The starting design was a 94-residue minibinder that lay along an exposed strand of its target, an allene oxide cyclase barrel-like domain-containing protein from Euzebyales.

Target sequence: MAMAGHGGESRGQLLIVRTRGVRDAFVDVGQRGESPGDFILFEETVRDRNGGRVIGRDSVRGELALRTFTIEGTIQIFRKGKIRVASTVFGQRDNAYAVTGGTGAYKGVGGELSVFDLAGGDTLLVFDLVR

Starting design: MKKEKFEVTVNGKKVEKTRDELIELLKSTKEKLKKAGGEDRPYLIDQYGEIIKLLLGEDMKEETLEKIVEMVKKADVVTVVDDDDKPIIVPTKN

Predicted structure:
């Protein structure tokens, strides 16, 4: 059944933030060395475009599977809201993550996150959001 | 609050722009690119990329900048999160 008057297209909205790693921890589960079930915890700050002021934070969990890496996380932008992401990474050039929801200013968002490494070690997160 | 200034190349000359002026220049440059042909197009492409780099951070690798420029061209609205949190409104094609 078609919705009356609303077969419409979603409008793309990019939200772009810079992040910098603060700490990580590798949790070796079971067998010594890298094995399925091991996981990594990352914490980052969200920074302004020049990498100076901290304007948010994120917390990410990644789990090692057989030949892939599963990831989920939440990006908080202070005074705005949170965005949740999740994906399975199938290779080194696989930098896309699903946006699975949000809170506050980002309530109801979906879409895609693209992750780009910057020179010097910071990361640029480019959210292509839909609502 | 302080107005940060950026040095950007316009018509082959270095000029200083505030963030708001860069955003307006980005919009103008995109509109000119829709109409541009021949000799002016390469300069306008370079200007568009330079403005994006200034707005997002100068430490972008060239490959990353190229990908982001393409994403920005397709978007209806681009928001770069910083202290001012002002959206970059990119005109759509019709």
């Amino acid at each position: 059944m078609a919705m009356a008057g609303h077969g419409g297209e979603s409008r793309g909205q990019l939200l772009i933030v810079r992040t910098r790693g603060v700490r990580d921890a590798f949790v070796d589960v079971g067998q010594r060395g890298e094995s399925p079930g091991d996981f990594i915890l990352f914490e980052e700050t969200v920074r302004d475009r020049n990498g100076g002021r901290v304007i948010g934070r994120d917390s990410v969990r990644g789990e090692l599977a057989l030949r892939t890496f599963t990831i989920e996380g939440t990006i908080q932008i202070f005074r705005k809201g949170k965005i949740r992401v999740a994906s399975t990474v199938f290779g080194q050039r696989d930098n896309a993550y699903a946006v699975t929801g949000g809170t506050g200013a980002y309530k109801g968002v979906g879409g895609e996150l693209s992750v780009f490494d910057l020179a010097g070690g910071d990361t640029l997160l480019v959210f292509d959001l839909v609502r | 609050m302080k107005k940060e200034k950026f040095e950007v190349t316009v018509n082959g000359k270095k000029v200083e722009k505030t963030r708001d002026e860069l955003i307006e220049l980005l919009k103008s440059t995109k509109e000119k690119l829709k109409k541009a042909g021949g000799e002016d197009r390469p300069y306008l492409i370079d200007q568009y990329g330079e403005i994006i780099k200034l707005l997002l951070g100068e430490d972008m690798k060239e490959e990353t900048l190229e990908k982001i420029v393409e994403m920005v061209k397709k978007a209806d609205v681009v928001t770069v999160v910083d202290d001012d949190d002002k959206p970059i409104i990119v005109p759509t094609k019709n």

All structures here were computed, and every gain or loss in binding was a prediction that no measurement confirmed.

The binder's third strand and flanking loops, from Asp76 to Val81, made backbone hydrogen bonds with the target's Gly12, Leu14 and Ile16. Its third helix laid Thr64, Lys67, Ile68 and Met71 over a hydrophobic patch formed by the target's Leu14, Phe116, Leu124 and Val126. Around this core, binder residues Glu4, Asp59, Asp83 and Asp85 formed salt bridges with the target's Arg49, Arg18, Arg53 and Lys80, respectively.

The mutant E4G/F6K/V77Y was predicted to diminish binding sharply. The binder's Glu4 and Phe6 had both met the target's Arg49, while Val77 had rested on its Gln13. The mutant could not be placed reliably on the target. Losing an acid and adding a lysine near an arginine may have contributed, as may a bulky ring in the pairing strand.

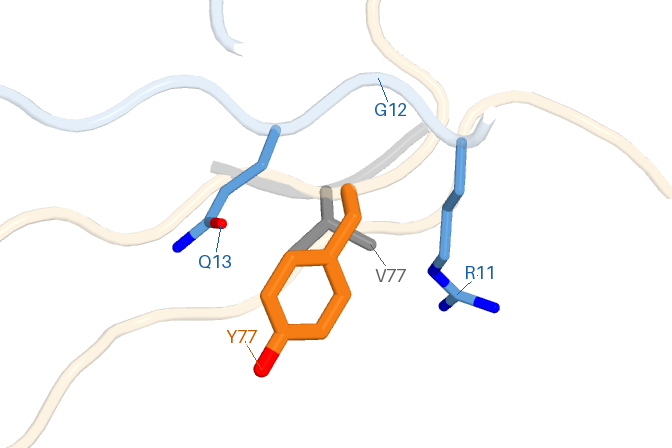
V77Y near target Arg11, Gly12 and Gln13, with the old side chain gray, the new one orange and the target's residues blue. Dashes in these pictures mark polar contacts in a single prediction; the text counts only contacts that most of the models share.

M60L with V77I scored above the starting design. The loop residue Met60 had lain against the target's Leu118, whereas leucine only grazed Leu118 and Leu124. The binder's Ile77 kept valine's contacts with target Gln13 and Leu14 and added a backbone hydrogen bond to Gly12. Isoleucine, like valine, is β-branched and suits a strand, so better pairing was a plausible explanation. This mutant became the working design.

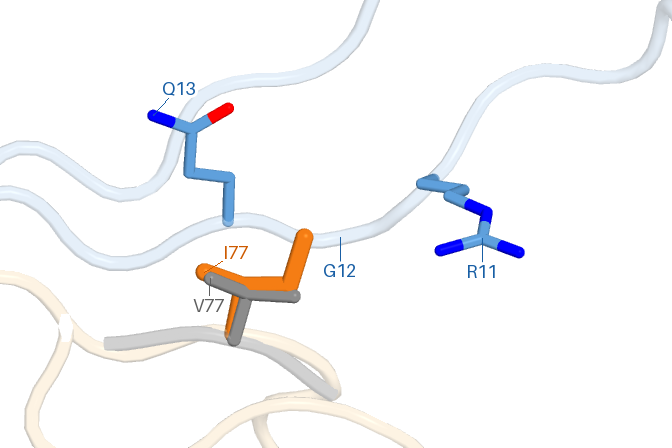
V77I beside target Arg11, Gly12 and Gln13.

Adding K73L and D83E was predicted to stabilize the complex, and both were carried forward. Position 73, in the third helix, made no lasting target contact with either side chain. In the loop beyond the strand, Glu83 kept aspartate's salt bridge to target Arg53 and also packed against it, perhaps through its extra methylene, though it remained near the like-charged Asp48. The binder's Val78 gained contact with target Ile16, while Val81 lost touch with Ile55.

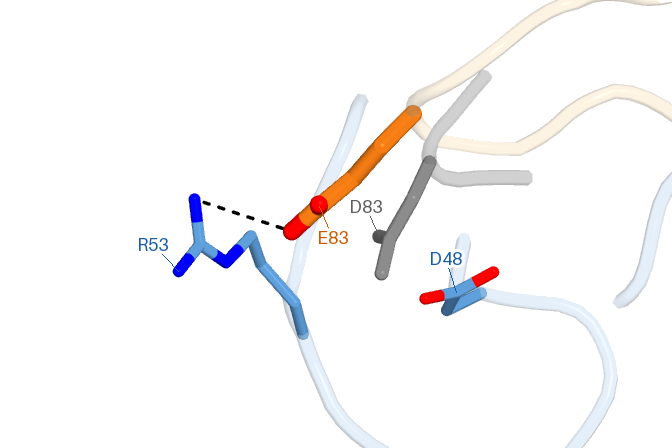
D83E with target Asp48 and Arg53.

The pair K67L/V78F scored far below the working design. Leu67 still met the target's Phe116, and Phe78 still met its Leu14 and Ile16, but the binder shifted. Its Val81 came away from target Leu15 and Ile77, and its Asp85 from Lys80. The larger ring may have fitted poorly where valine had sat.

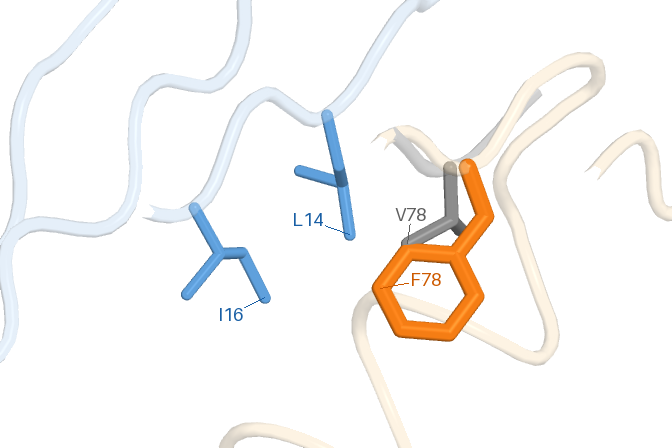
V78F next to target Leu14 and Ile16.

D59E and V72M together were predicted to destabilize the complex greatly. In this comparison, either acid at loop position 59 merely brushed target Ala119, and Met72 in the third helix made firmer contact with Leu14 than valine had. However, the binder's Val78 left target Ile16, Val81 traded Leu15 for Ile55, and Glu83 lost its salt bridge to Arg53. One improved contact appeared to come at the expense of the surrounding fit.

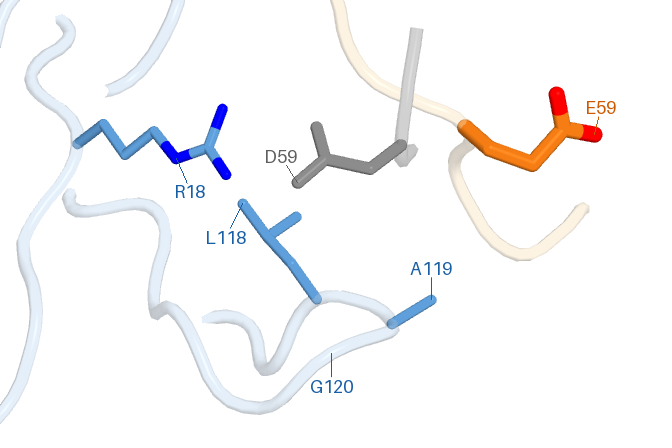
D59E near target Arg18, Leu118, Ala119 and Gly120.

A large drop in binding was predicted for D76S/T79K. Ser76 lacked the backbone hydrogen bond that Asp76 had made to target Gly12. Lys79 preserved the strand pairing but leaned on target Gln13 instead of Leu15. The binder's Met71 gained contact with target Phe116, yet Val78 and Val81 both lost hydrophobic contacts, suggesting that a long, charged side chain was a poor substitute for the compact threonine.

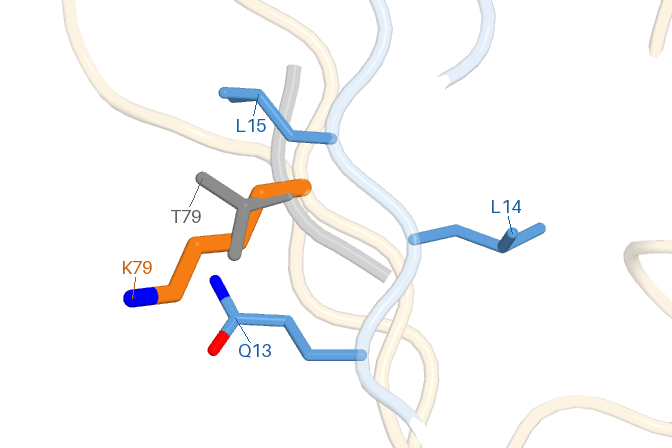
T79K alongside target Gln13, Leu14 and Leu15.

Combining D59N with I77R also scored far below the working design. Asn59, like the aspartate, only skimmed target Ala119. Arg77 retained the contacts with target Gln13 and Leu14 but lost the backbone bond to Gly12. Both mutations made the binder more positive, which probably suited this arginine-rich surface poorly.

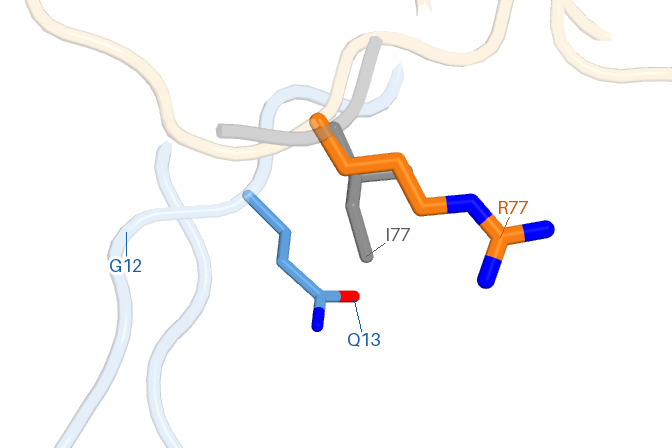
I77R beside target Gly12 and Gln13.

The triple mutant I68V/M71P/D76K was predicted to diminish binding severely. The binder's Ile68 had covered target Phe116, Met71 had covered Leu14 and Val126, and Asp76 had bonded to Gly12. No dependable binding position emerged for the mutant. Proline lacks the amide hydrogen that a helix needs, so it may have distorted the segment covering the hydrophobic patch.

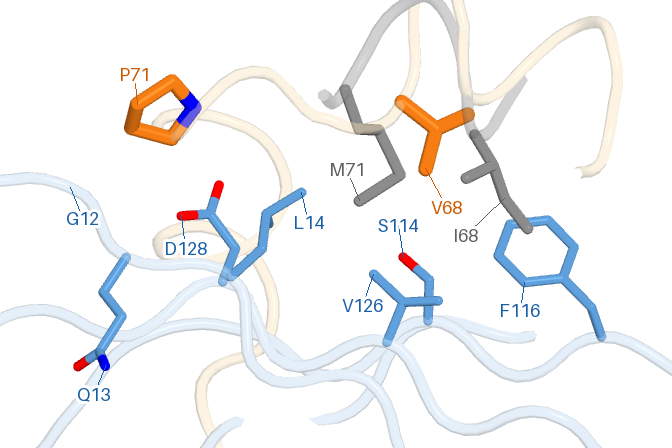
M71P and I68V overlaid on the earlier design's pose, near target Leu14, Phe116 and Val126.

With E4D and M71N, the design scored far lower, and its placement was again uncertain. Aspartate kept the charge of the binder's Glu4 but had less reach toward target Arg49. Asparagine offered a short polar group where methionine had lain on target Leu14 and Val126. As with proline, the loss of a long hydrophobic side chain was a likely cost.

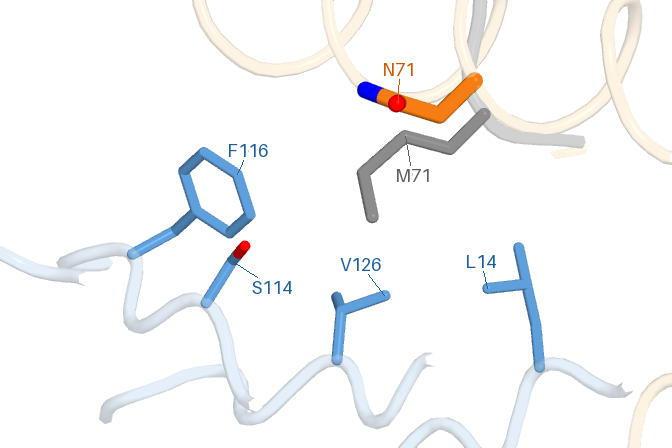
M71N overlaid on the earlier design's pose, near target Leu14, Ser114, Phe116 and Val126.

F6L, K67Q and D76P were together predicted to destabilize the complex markedly. Beforehand, the binder's Phe6 had grazed target Arg49, Lys67 had rested on Phe116, and Asp76 had bonded to Gly12. The mutant had no trustworthy bound model. Proline may have constrained the backbone at the entry to the pairing strand.

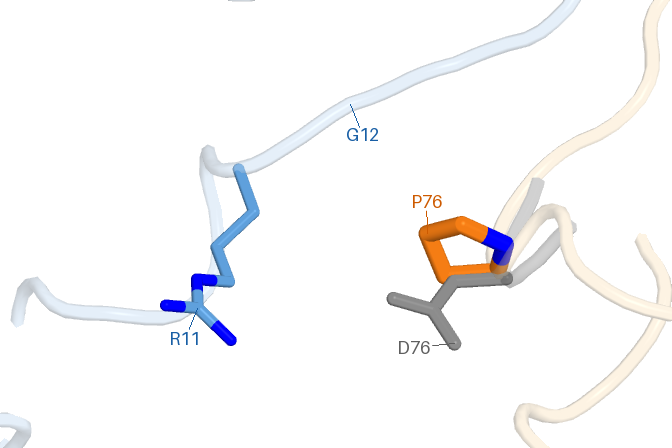
D76P next to target Arg11 and Gly12.

The combination K30R/Y48F/I52L was predicted to boost binding and became the working design. Position 30 lay in the binder's first helix and positions 48 and 52 in its second, and none touched the target consistently before or after. The binder's Leu56 did gain a backbone hydrogen bond to target Arg18. These conservative mutations may have adjusted the helical packing, but the contacts did not establish a cause.

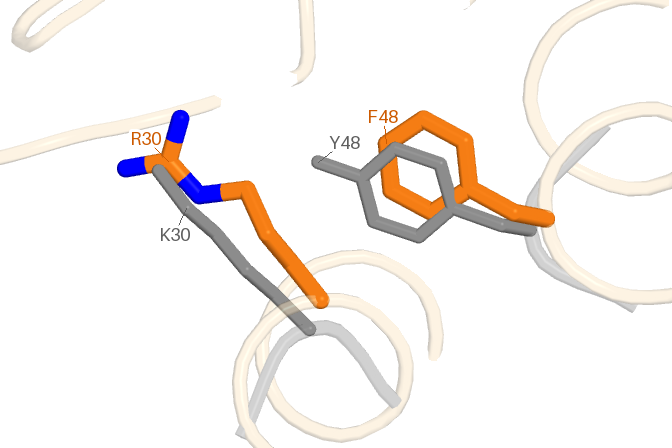
K30R and Y48F, with no target residue close enough to be drawn.

D59K with D82V scored far below this new working design. In that design, the binder's Asp59 formed a salt bridge with target Arg18, lay against Leu118 and made a backbone bond to Ala119, despite the nearby Asp122. Its loop residue Asp82 formed a salt bridge with target Arg49. Reversing one charge and removing the other plausibly explained why the mutant found no reliable position.

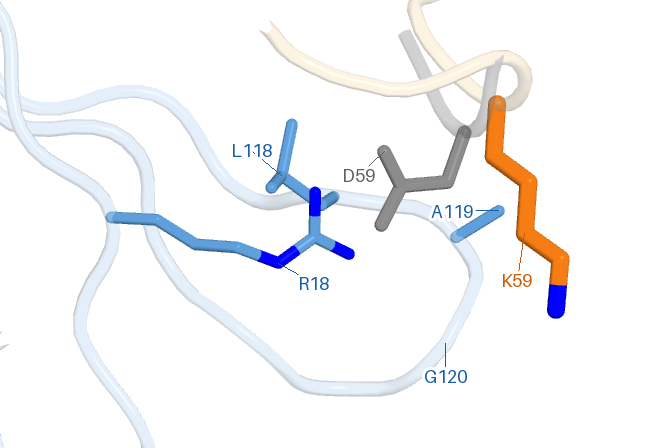
D59K near target Arg18, Leu118, Ala119 and Gly120.

D76E/D85N was predicted to leave binding essentially unchanged and was not retained. Glu76 kept the backbone bond to target Gly12 but no longer packed against Arg11. Asn85 gave up the salt bridge to target Lys80, and the binder's Val78 lost contact with Ile16. The bridge to Lys80 therefore seemed dispensable in this setting.

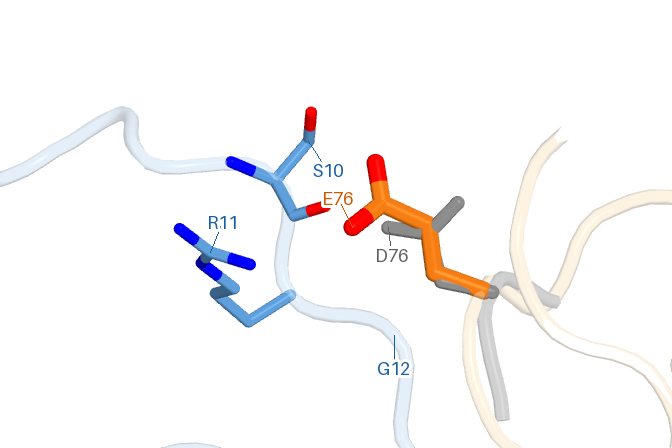
D76E with target Ser10, Arg11 and Gly12.

The mutations V81L and D82Y were predicted to diminish binding substantially. Leu81 kept valine's contacts with target Leu15, Ile16, Val17 and Ile77. Tyr82 spread over target Val17, Arg18, Asp48 and Arg49 but could not replace the salt bridge to Arg49, and the binder's Leu56 lost its bond to Arg18. Broader packing apparently did not compensate for these polar interactions.

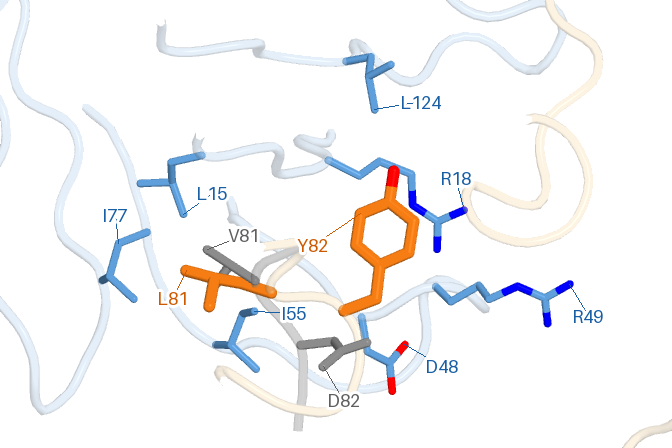
V81L and D82Y among target Leu15, Arg18, Asp48, Arg49, Ile55 and Ile77.

E4K/F6I/V72A scored below the working design. Lys4 made no lasting contact where glutamate had paired with target Arg49, the simplest explanation for the decline. Position 6 stayed clear of the target and position 72 still only brushed its Leu14, although the binder's Val78 lost contact with Ile16.

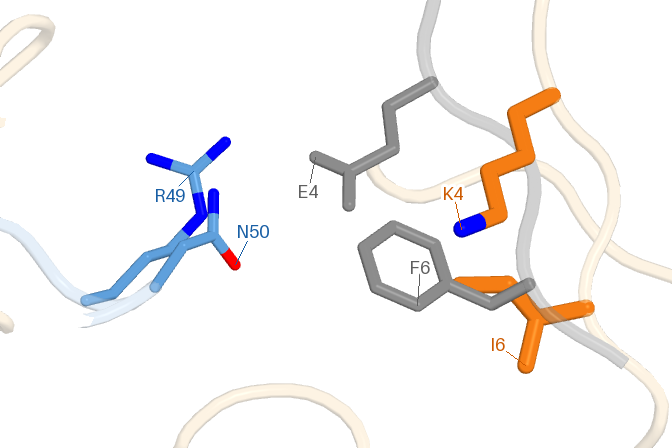
E4K and F6I near target Arg49 and Asn50.

Pairing D59V with V78I was predicted to destabilize the complex strongly, and the binder could not be positioned with confidence. Valine removed the charge that had met target Arg18, while isoleucine added bulk where Val78 had fitted against target Leu14 and Ile16. Either could have been responsible.

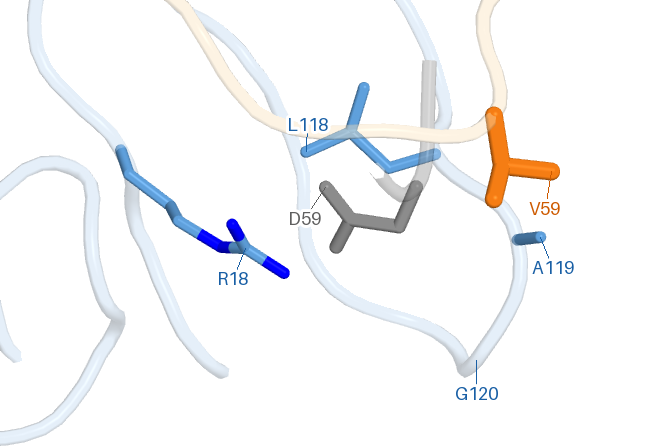
D59V near target Arg18, Leu118, Ala119 and Gly120.

The mutant D59K/L60N/T79F scored far below the working design. Lys59 lost all of aspartate's steady target contacts, and Asn60 met Ala119 instead of Leu118. Phe79 kept threonine's backbone bonds and its contact with target Leu15, but the binder's Ile77, Val78 and Val81 each lost packing. Charge repulsion at target Arg18 and crowding along the strand may both have contributed.

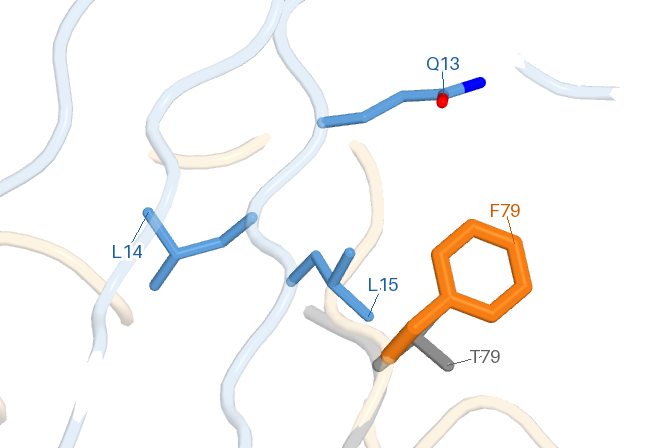
T79F alongside target Gln13, Leu14 and Leu15.

The best design overall carried K30R, Y48F, I52L, M60L, K73L, V77I and D83E. It scored far above the starting design, and its interface was predicted with confidence.

Final design: MKKEKFEVTVNGKKVEKTRDELIELLKSTREKLKKAGGEDRPYLIDQFGEILKLLLGEDLKEETLEKIVEMVLKADIVTVVDEDDKPIIVPTKN

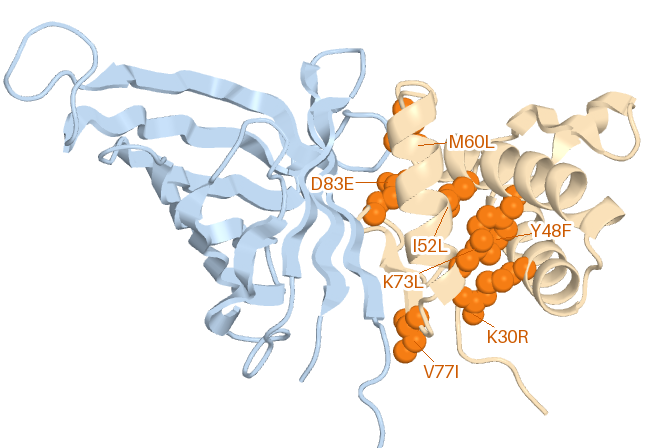
The final complex, with the target pale blue, the binder pale orange and the side chains that differ from the start shown as orange spheres.

Because no mutation was tested alone, the preferences at individual positions remained inferences. The predictions favored a binder strand paired with target Gly12 through Ile16, carrying compact, β-branched side chains: isoleucine at 77, valine at 78, threonine at 79 and valine at 81. They also favored hydrophobic cover for target Leu14, Phe116 and Val126, supplied by the binder's Ile68 and Met71.

Around that core, the predictions favored acids facing the target's arginines: aspartate at binder position 59 for Arg18, Glu4 and Asp82 for Arg49, and Glu83 beside Arg53. Either acid seemed acceptable at 76. The features to avoid were those found in low-scoring mutants: positive charges in place of these acids, aromatic or long basic side chains in the pairing strand, proline at 71 or 76, and a short polar residue over the hydrophobic patch.